# Fitting a minibinder to Gp073

How do you hold on to a protein surface where greasy side chains lie among charged ones? Burying hydrocarbon pays, but stripping water from a charge costs, unless a partner takes the water's place. That is the problem posed by Gp073, from Pepyhexavirus, and we approach it with a helical minibinder of 94 residues. Every structure and every verdict on binding here is computed, not measured.

The target: MTEMKNDTAPKPMTTDLLMAYLYNVIDHHPVDEQFVMIGDEDLIVSMNLKNRKVTFLSDRMLKDGEVAKAPVTTNMLMKYLELATGGIFHAVLNEPVMIGMDELVHAEVIDNRVILQTAHDYLAAQ

The starting binder, which has no reliably predicted position on it: MRKYLFTKEFYEKLLEELKELVKENPDLKDLYDDLEELYEEVKDKYDDDDEEKIEEIAEDAKDIIVNKIAKYDKKKFFKYFDVIKQIFKKLENQ

Co-folded model of the target and the binder:
């Protein structure tokens, strides 16, 4: 059995950890023009900043009447995070990144696409 | 003692720069209008010289800017992110 121990549950990824990850991935993989995935089938169609927390939404997470925008590429995601965290605002970088109402806990590259996972997504992929 | 970059003067200059940009980029009008509305709501809070209130204003303004730009299509998204960053860089050096 290779199941995780209870004390190995994934920790939330903060904005600075996600940015550091994306900088490294963009340098080593041709991901910049590829769409960023949420889990195995969803795409980011909304990025929102509120109270120092960045929130990504998929089409399923949109409220009634909201219209999905074009999916977000890795390059767009990185530039969004750069603006949200940098410049004259001196944003606090250690807030968790949100996917809907859940926290981002894991990021990886599969087939030259960045995959973002909540705890649910992470556990389902085990 | 200057505590923050997002002073009342900075916000006013930002609005001036955005107003000029709207002339050539009409789809930025919604961004300008949201920031102007926030300014009118908060401008008197600068008189209190309260560090926490000024940080809150900066966060609200950042939220508006970042969220509005994120809704543009890919071409305008990159264009307007670059433009906004150039404005901040310009104003930060003044």

Each step makes substitutions in the parent sequence, meaning the best binder so far.

## Step 1

Changing glutamate 59 to serine, valine 66 to leucine and phenylalanine 81 to glutamate shifts predicted binding unfavorably. The first two sit in the binder's third helix, the last in its fourth. Neither parent nor variant docks convincingly, so we have no contacts to explain the decline.

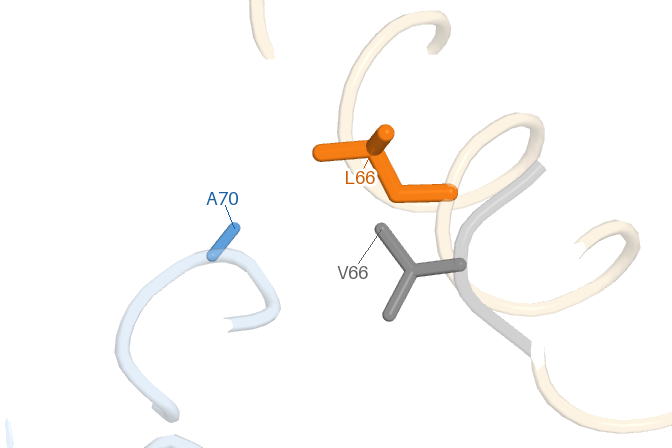
Valine 66 to leucine near target Ala70, with the old side chain gray, the new one orange and the target blue. Throughout, dashed lines are the polar contacts of just the one model drawn; a bond that most other predictions lack is treated as absent in the text.

## Step 2

For leucine 5 to arginine, asparagine 67 to glutamate and phenylalanine 78 to leucine, predicted affinity is compromised. Charges arrive in the binder's opening loop and third helix, and the fourth helix loses a ring, but the placement stays uncertain.

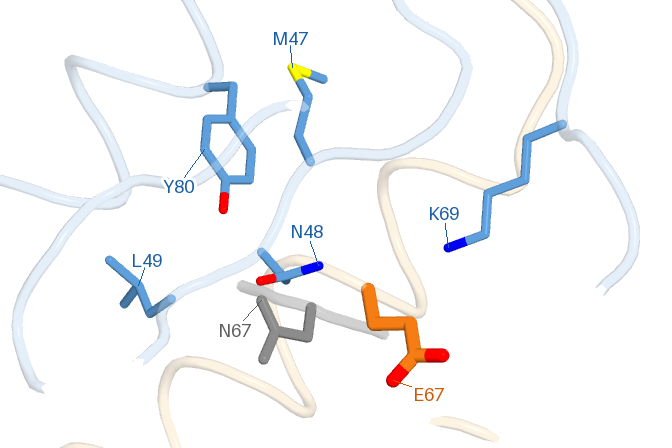
Asparagine 67 to glutamate, with target Met47, Asn48 and Lys69.

## Step 3

With valine 66 to alanine, lysine 71 to arginine and lysine 74 to glutamine, binding is expected to decrease. We trim a hydrophobic side chain in the third helix, keep a charge there and remove one from the fourth, still without a trustworthy complex.

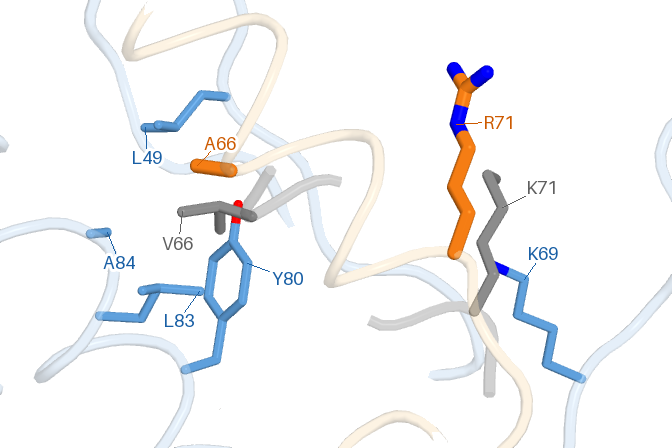
Valine 66 to alanine and lysine 71 to arginine, with target Leu49, Lys69 and Tyr80.

## Step 4

Take leucine 5 to histidine, alanine 58 to asparagine and asparagine 67 to valine: predicted binding goes down. The loop becomes more polar and the third helix moves a polar group along its length. Again the docking is too doubtful to say why this hurts, and the starting sequence remains the parent.

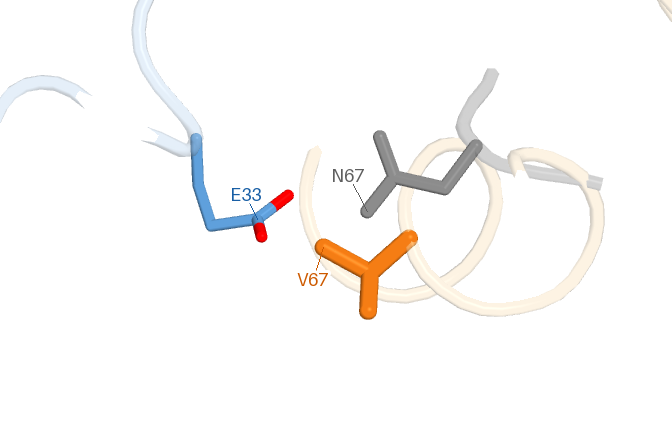
Asparagine 67 to valine, with target Glu33.

## Step 5

Carrying leucine 5 to methionine, lysine 71 to leucine and lysine 85 to isoleucine, the binder is predicted to bind far more strongly. Now we have a credible complex. Binder Ile85, in the fourth helix, rests against target Leu83. Binder Leu71 makes a backbone hydrogen bond to target Lys69, and Met5 grazes the target's loop at Ile88 and Phe89.

Replacing lysines with hydrocarbon plausibly makes this face cheaper to bury, though we cannot divide the credit. All three substitutions go forward.

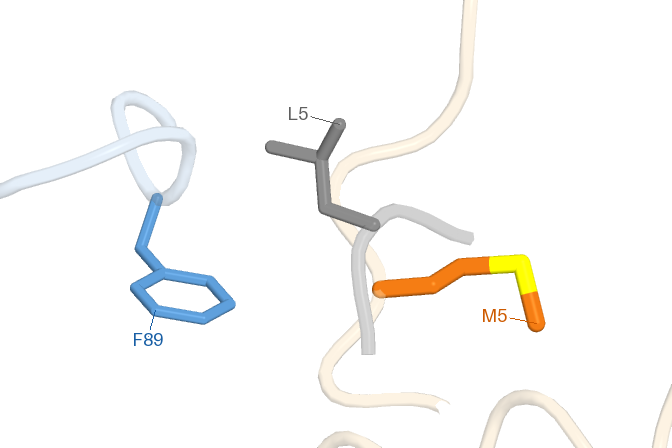
Leucine 5 to methionine, with target Phe89.

## Step 6

When we change tyrosine 4 to asparagine, phenylalanine 81 to methionine and phenylalanine 88 to lysine, predicted binding suffers badly. In the parent, Tyr4 lies against target Ile88 and Phe89, and both phenylalanines cover target Leu83. The variant has no dependable placement, perhaps because so much aromatic surface goes at once.

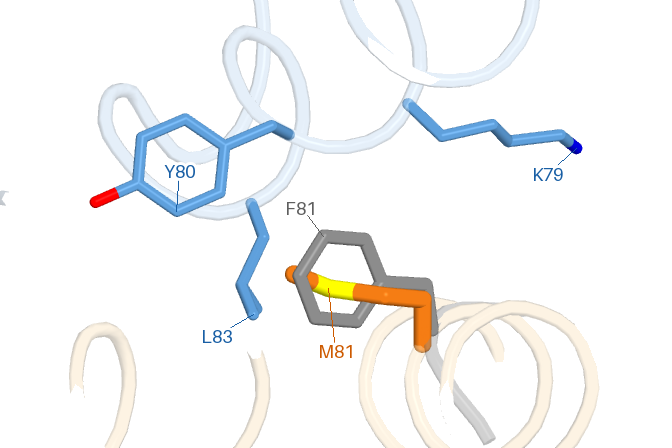
Phenylalanine 81 to methionine, with target Lys79, Tyr80 and Leu83.

## Step 7

Tyrosine 4 to asparagine, phenylalanine 6 to methionine and phenylalanine 81 to isoleucine shift predicted binding favorably, and by a lot. Binder Asn4 keeps the tyrosine's contacts and adds hydrogen bonds to the backbone of target Ile88 and His90. Met6 settles against target Phe89, which its predecessor only brushed, while Ile81 retains target Lys79 and Leu83.

Notice that Asn4 also featured in step 6, so its company matters. This becomes the parent sequence.

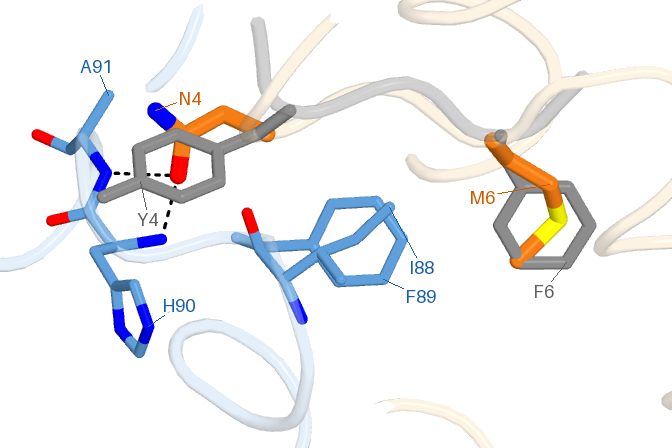
Tyrosine 4 to asparagine and phenylalanine 6 to methionine, with target Ile88, Phe89 and His90.

## Step 8

For aspartate 60 to glutamate, phenylalanine 77 to tyrosine and isoleucine 81 to leucine, predicted affinity is severely compromised. Binder Asp60 has no lasting partner, but Phe77 nestles among target Met47, Met76, Lys79 and Tyr80. A hydroxyl may be unwelcome there, or Leu81 may fit poorly by target Leu83. The docking becomes unreliable, so we cannot tell.

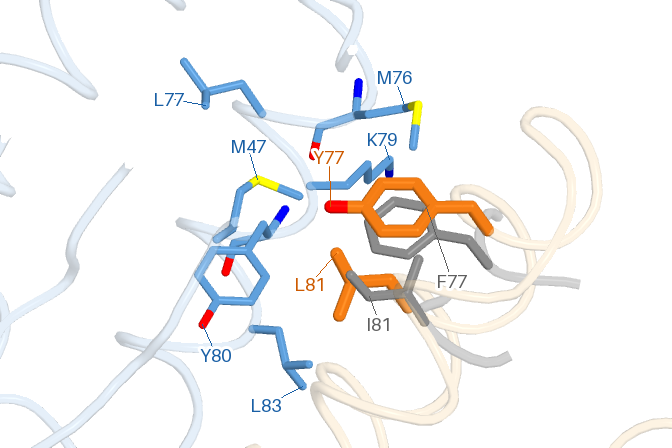
Phenylalanine 77 to tyrosine and isoleucine 81 to leucine, with target Met47, Met76 and Leu83.

## Step 9

With glutamate 59 to glutamine, alanine 70 to glutamate, aspartate 82 to tyrosine and glutamate 92 to leucine, binding is expected to fall steeply. Binder Glu59 and Asp82 can no longer form their salt bridges to target Arg52 and Lys79. We also put a charge where alanine meets target Tyr80, and alter the residue beside target Gly87. Any of these could explain why no convincing complex survives.

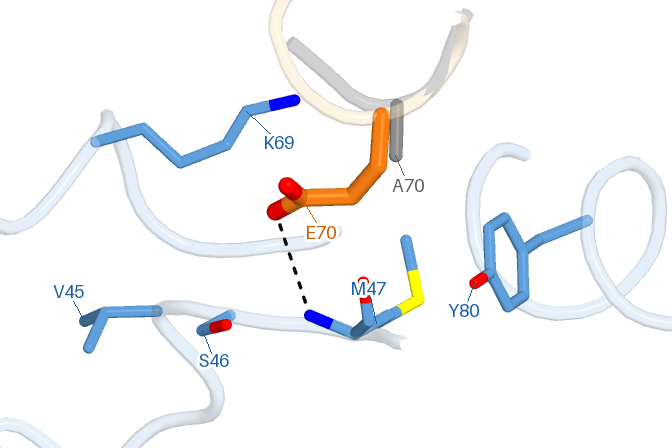
Alanine 70 to glutamate, with target Met47, Lys69 and Tyr80.

## Step 10

Take methionine 5 to glutamate, isoleucine 69 to valine, phenylalanine 77 to serine and glutamate 92 to glutamine: predicted binding drops sharply, and the placement becomes uncertain. Binder Ile69, which touches target Leu83, gets shorter, and Ser77 offers little to the target's methionines. Lost hydrophobic contact is a reasonable suspect, although the other two substitutions, near the target's loop, may contribute.

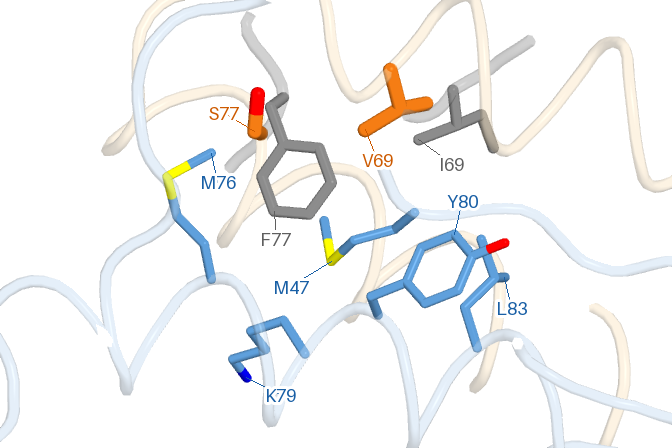
Phenylalanine 77 to serine and isoleucine 69 to valine, with target Met47, Met76 and Leu83.

## Step 11

Carrying lysine 62 to phenylalanine, isoleucine 81 to methionine and phenylalanine 88 to lysine, the binder roughly matches its parent in predicted strength. Binder Phe62 reaches further, to target Tyr80 and Leu83, but gives up a hydrogen bond to the backbone of target Ala84. Met81 keeps the same neighbors. Lys88 exchanges nonpolar contact with target Leu83 for hydrogen bonds to the backbone there and just beyond. Gains and losses seem to cancel, and the parent stays.

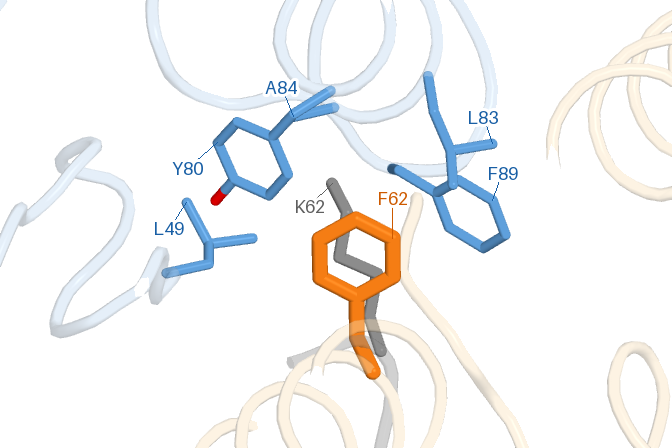
Lysine 62 to phenylalanine, with target Leu49, Tyr80, Leu83 and Phe89.

## Step 12

When we change methionine 6 to leucine, aspartate 63 to asparagine and alanine 70 to methionine, predicted binding improves. Binder Met70 leaves target Tyr80 and stretches to Ser46, Met47 and Lys69; a long, flexible side chain seems to suit that strand surface. Asn63 moves its hydrogen bond from the backbone of target Asn51 to that of Leu49, and Leu6 switches from target Phe89 to Ile88. Although binder Glu59 loses its salt bridge, we carry all three forward.

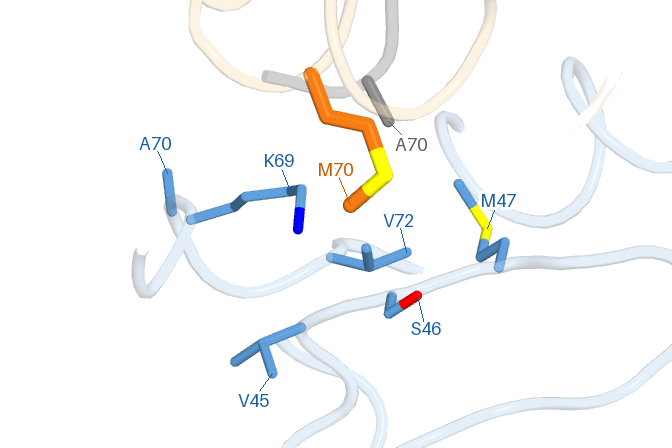
Alanine 70 to methionine, with target Ser46, Met47 and Lys69.

## Step 13

Glutamate 56 to aspartate, lysine 62 to leucine, phenylalanine 78 to leucine and phenylalanine 88 to lysine shift predicted binding favorably. Binder Asp56 pairs with target Arg52, where glutamate had no steady partner. Lys62 met only target Phe89; Leu62 also reaches Leu49, Leu83 and Ala84. Leu78 keeps target Asn75 and Met76 but releases Lys79.

Now look at binder Lys88. It hydrogen-bonds to the backbone of target Glu82, Leu83 and Thr85, where a helix ends and carbonyls typically lack partners. That is attractive chemistry, but the same substitution accompanied a loss in step 6 and a tie in step 11. The whole set enters the parent sequence.

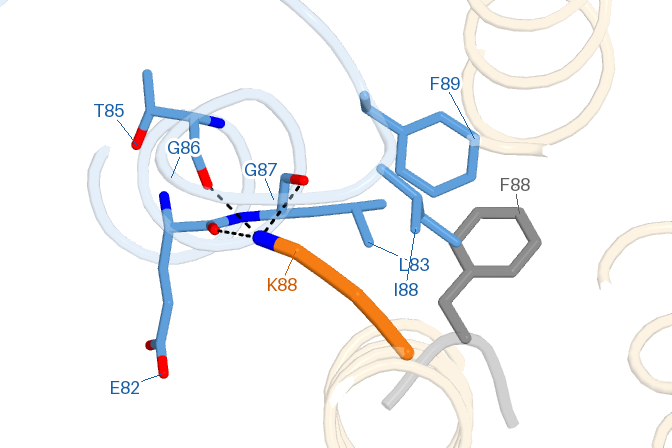
Phenylalanine 88 to lysine, with target Glu82, Leu83 and Thr85.

## Step 14

For glutamate 55 to tryptophan, leucine 62 to tryptophan and asparagine 63 to tyrosine, predicted affinity is heavily compromised. The binder moves on the target. Its Trp55 cannot keep the salt bridge to target Arg52, Trp62 retains only target Leu83, and Tyr63 loses hold of the strand. Together, these rings are probably too bulky for this face of the third helix.

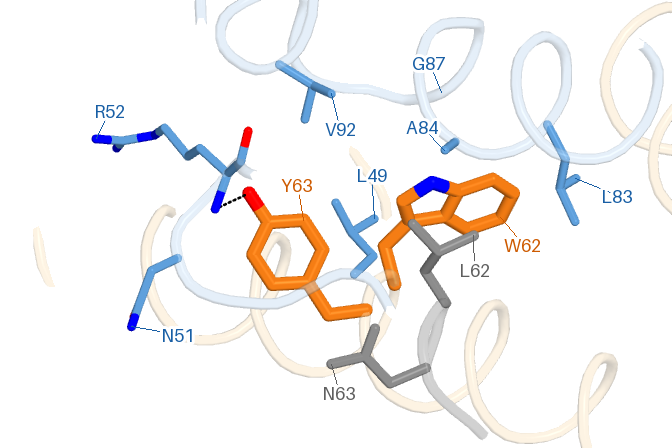
Leucine 62 to tryptophan and asparagine 63 to tyrosine, with target Leu49, Arg52 and Leu83.

## Step 15

With leucine 62 to isoleucine, isoleucine 65 to phenylalanine and phenylalanine 77 to histidine, binding is expected to decrease greatly. Binder Ile62 keeps the same partners, while Phe65 loses a faint contact with target Phe89. The more polar His77 trades target Met47 for Ala70, and binder Lys88 loses its hydrogen bonds to the target's backbone. Every replacement of Phe77 has accompanied a large loss, though never as a lone substitution.

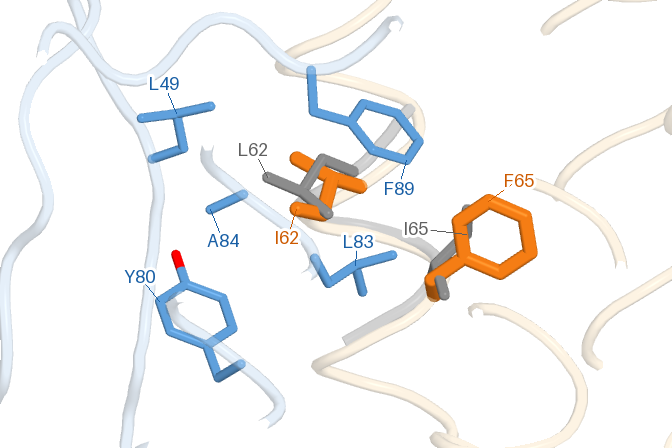
Leucine 62 to isoleucine and isoleucine 65 to phenylalanine, with target Leu49, Leu83 and Phe89.

## Step 16

Take lysine 3 to glycine, asparagine 4 to proline, glutamate 55 to glutamine and leucine 91 to glycine: predicted binding stays about level. Binder positions 3 and 91 only skim the target, before and after. Pro4, formerly an asparagine beside target Gly87, makes backbone hydrogen bonds to target Ile88 and His90. Gln55 swaps its salt bridge for a hydrogen bond to the backbone of target Phe89. Binder Asp56 and Glu59 also let go of target Arg52, but Glu52 picks it up, which may compensate. The parent stands.

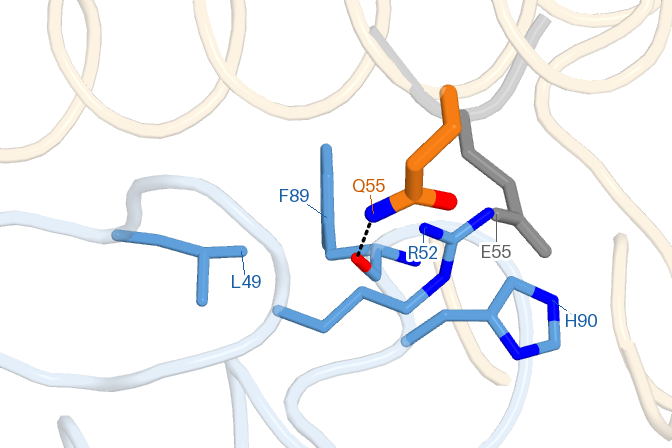
Glutamate 55 to glutamine, with target Arg52, Phe89 and His90.

## What this target wants

The best design comes from step 13, and is predicted to bind far better than the start: MRKNMLTKEFYEKLLEELKELVKENPDLKDLYDDLEELYEEVKDKYDDDDEEKIEDIAEDALNIIVNKIMLYDKKKFLKYIDVIIQIKKKLENQ

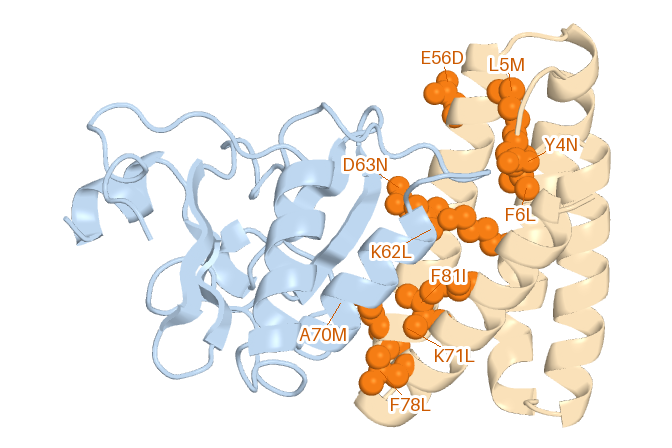
The final complex, with the target pale blue, the binder pale orange and the substituted side chains as orange spheres.

The predictions favor a hydrophobic center built from the binder's third and fourth helices. Leu62, Ile81, Ile84 and Ile85 surround target Leu83, while Val66, Met70 and Phe77 cover target Met47. At the edge, binder Leu6 and Phe10 meet target Ile88.

Around that center, they favor polar groups with partners: acids at binder positions 55, 56 and 59 for target Arg52, Asp82 for target Lys79, and Lys89 for target Glu82. Binder Asn63 and Lys88 supply hydrogen bonds to the target's backbone.

They argue against crowding positions 55, 62 and 63 with large rings together, putting a more polar residue at 77, or removing several hydrophobic contacts or salt bridges without compensation. Since every step combines substitutions, these preferences remain inferences about individual positions.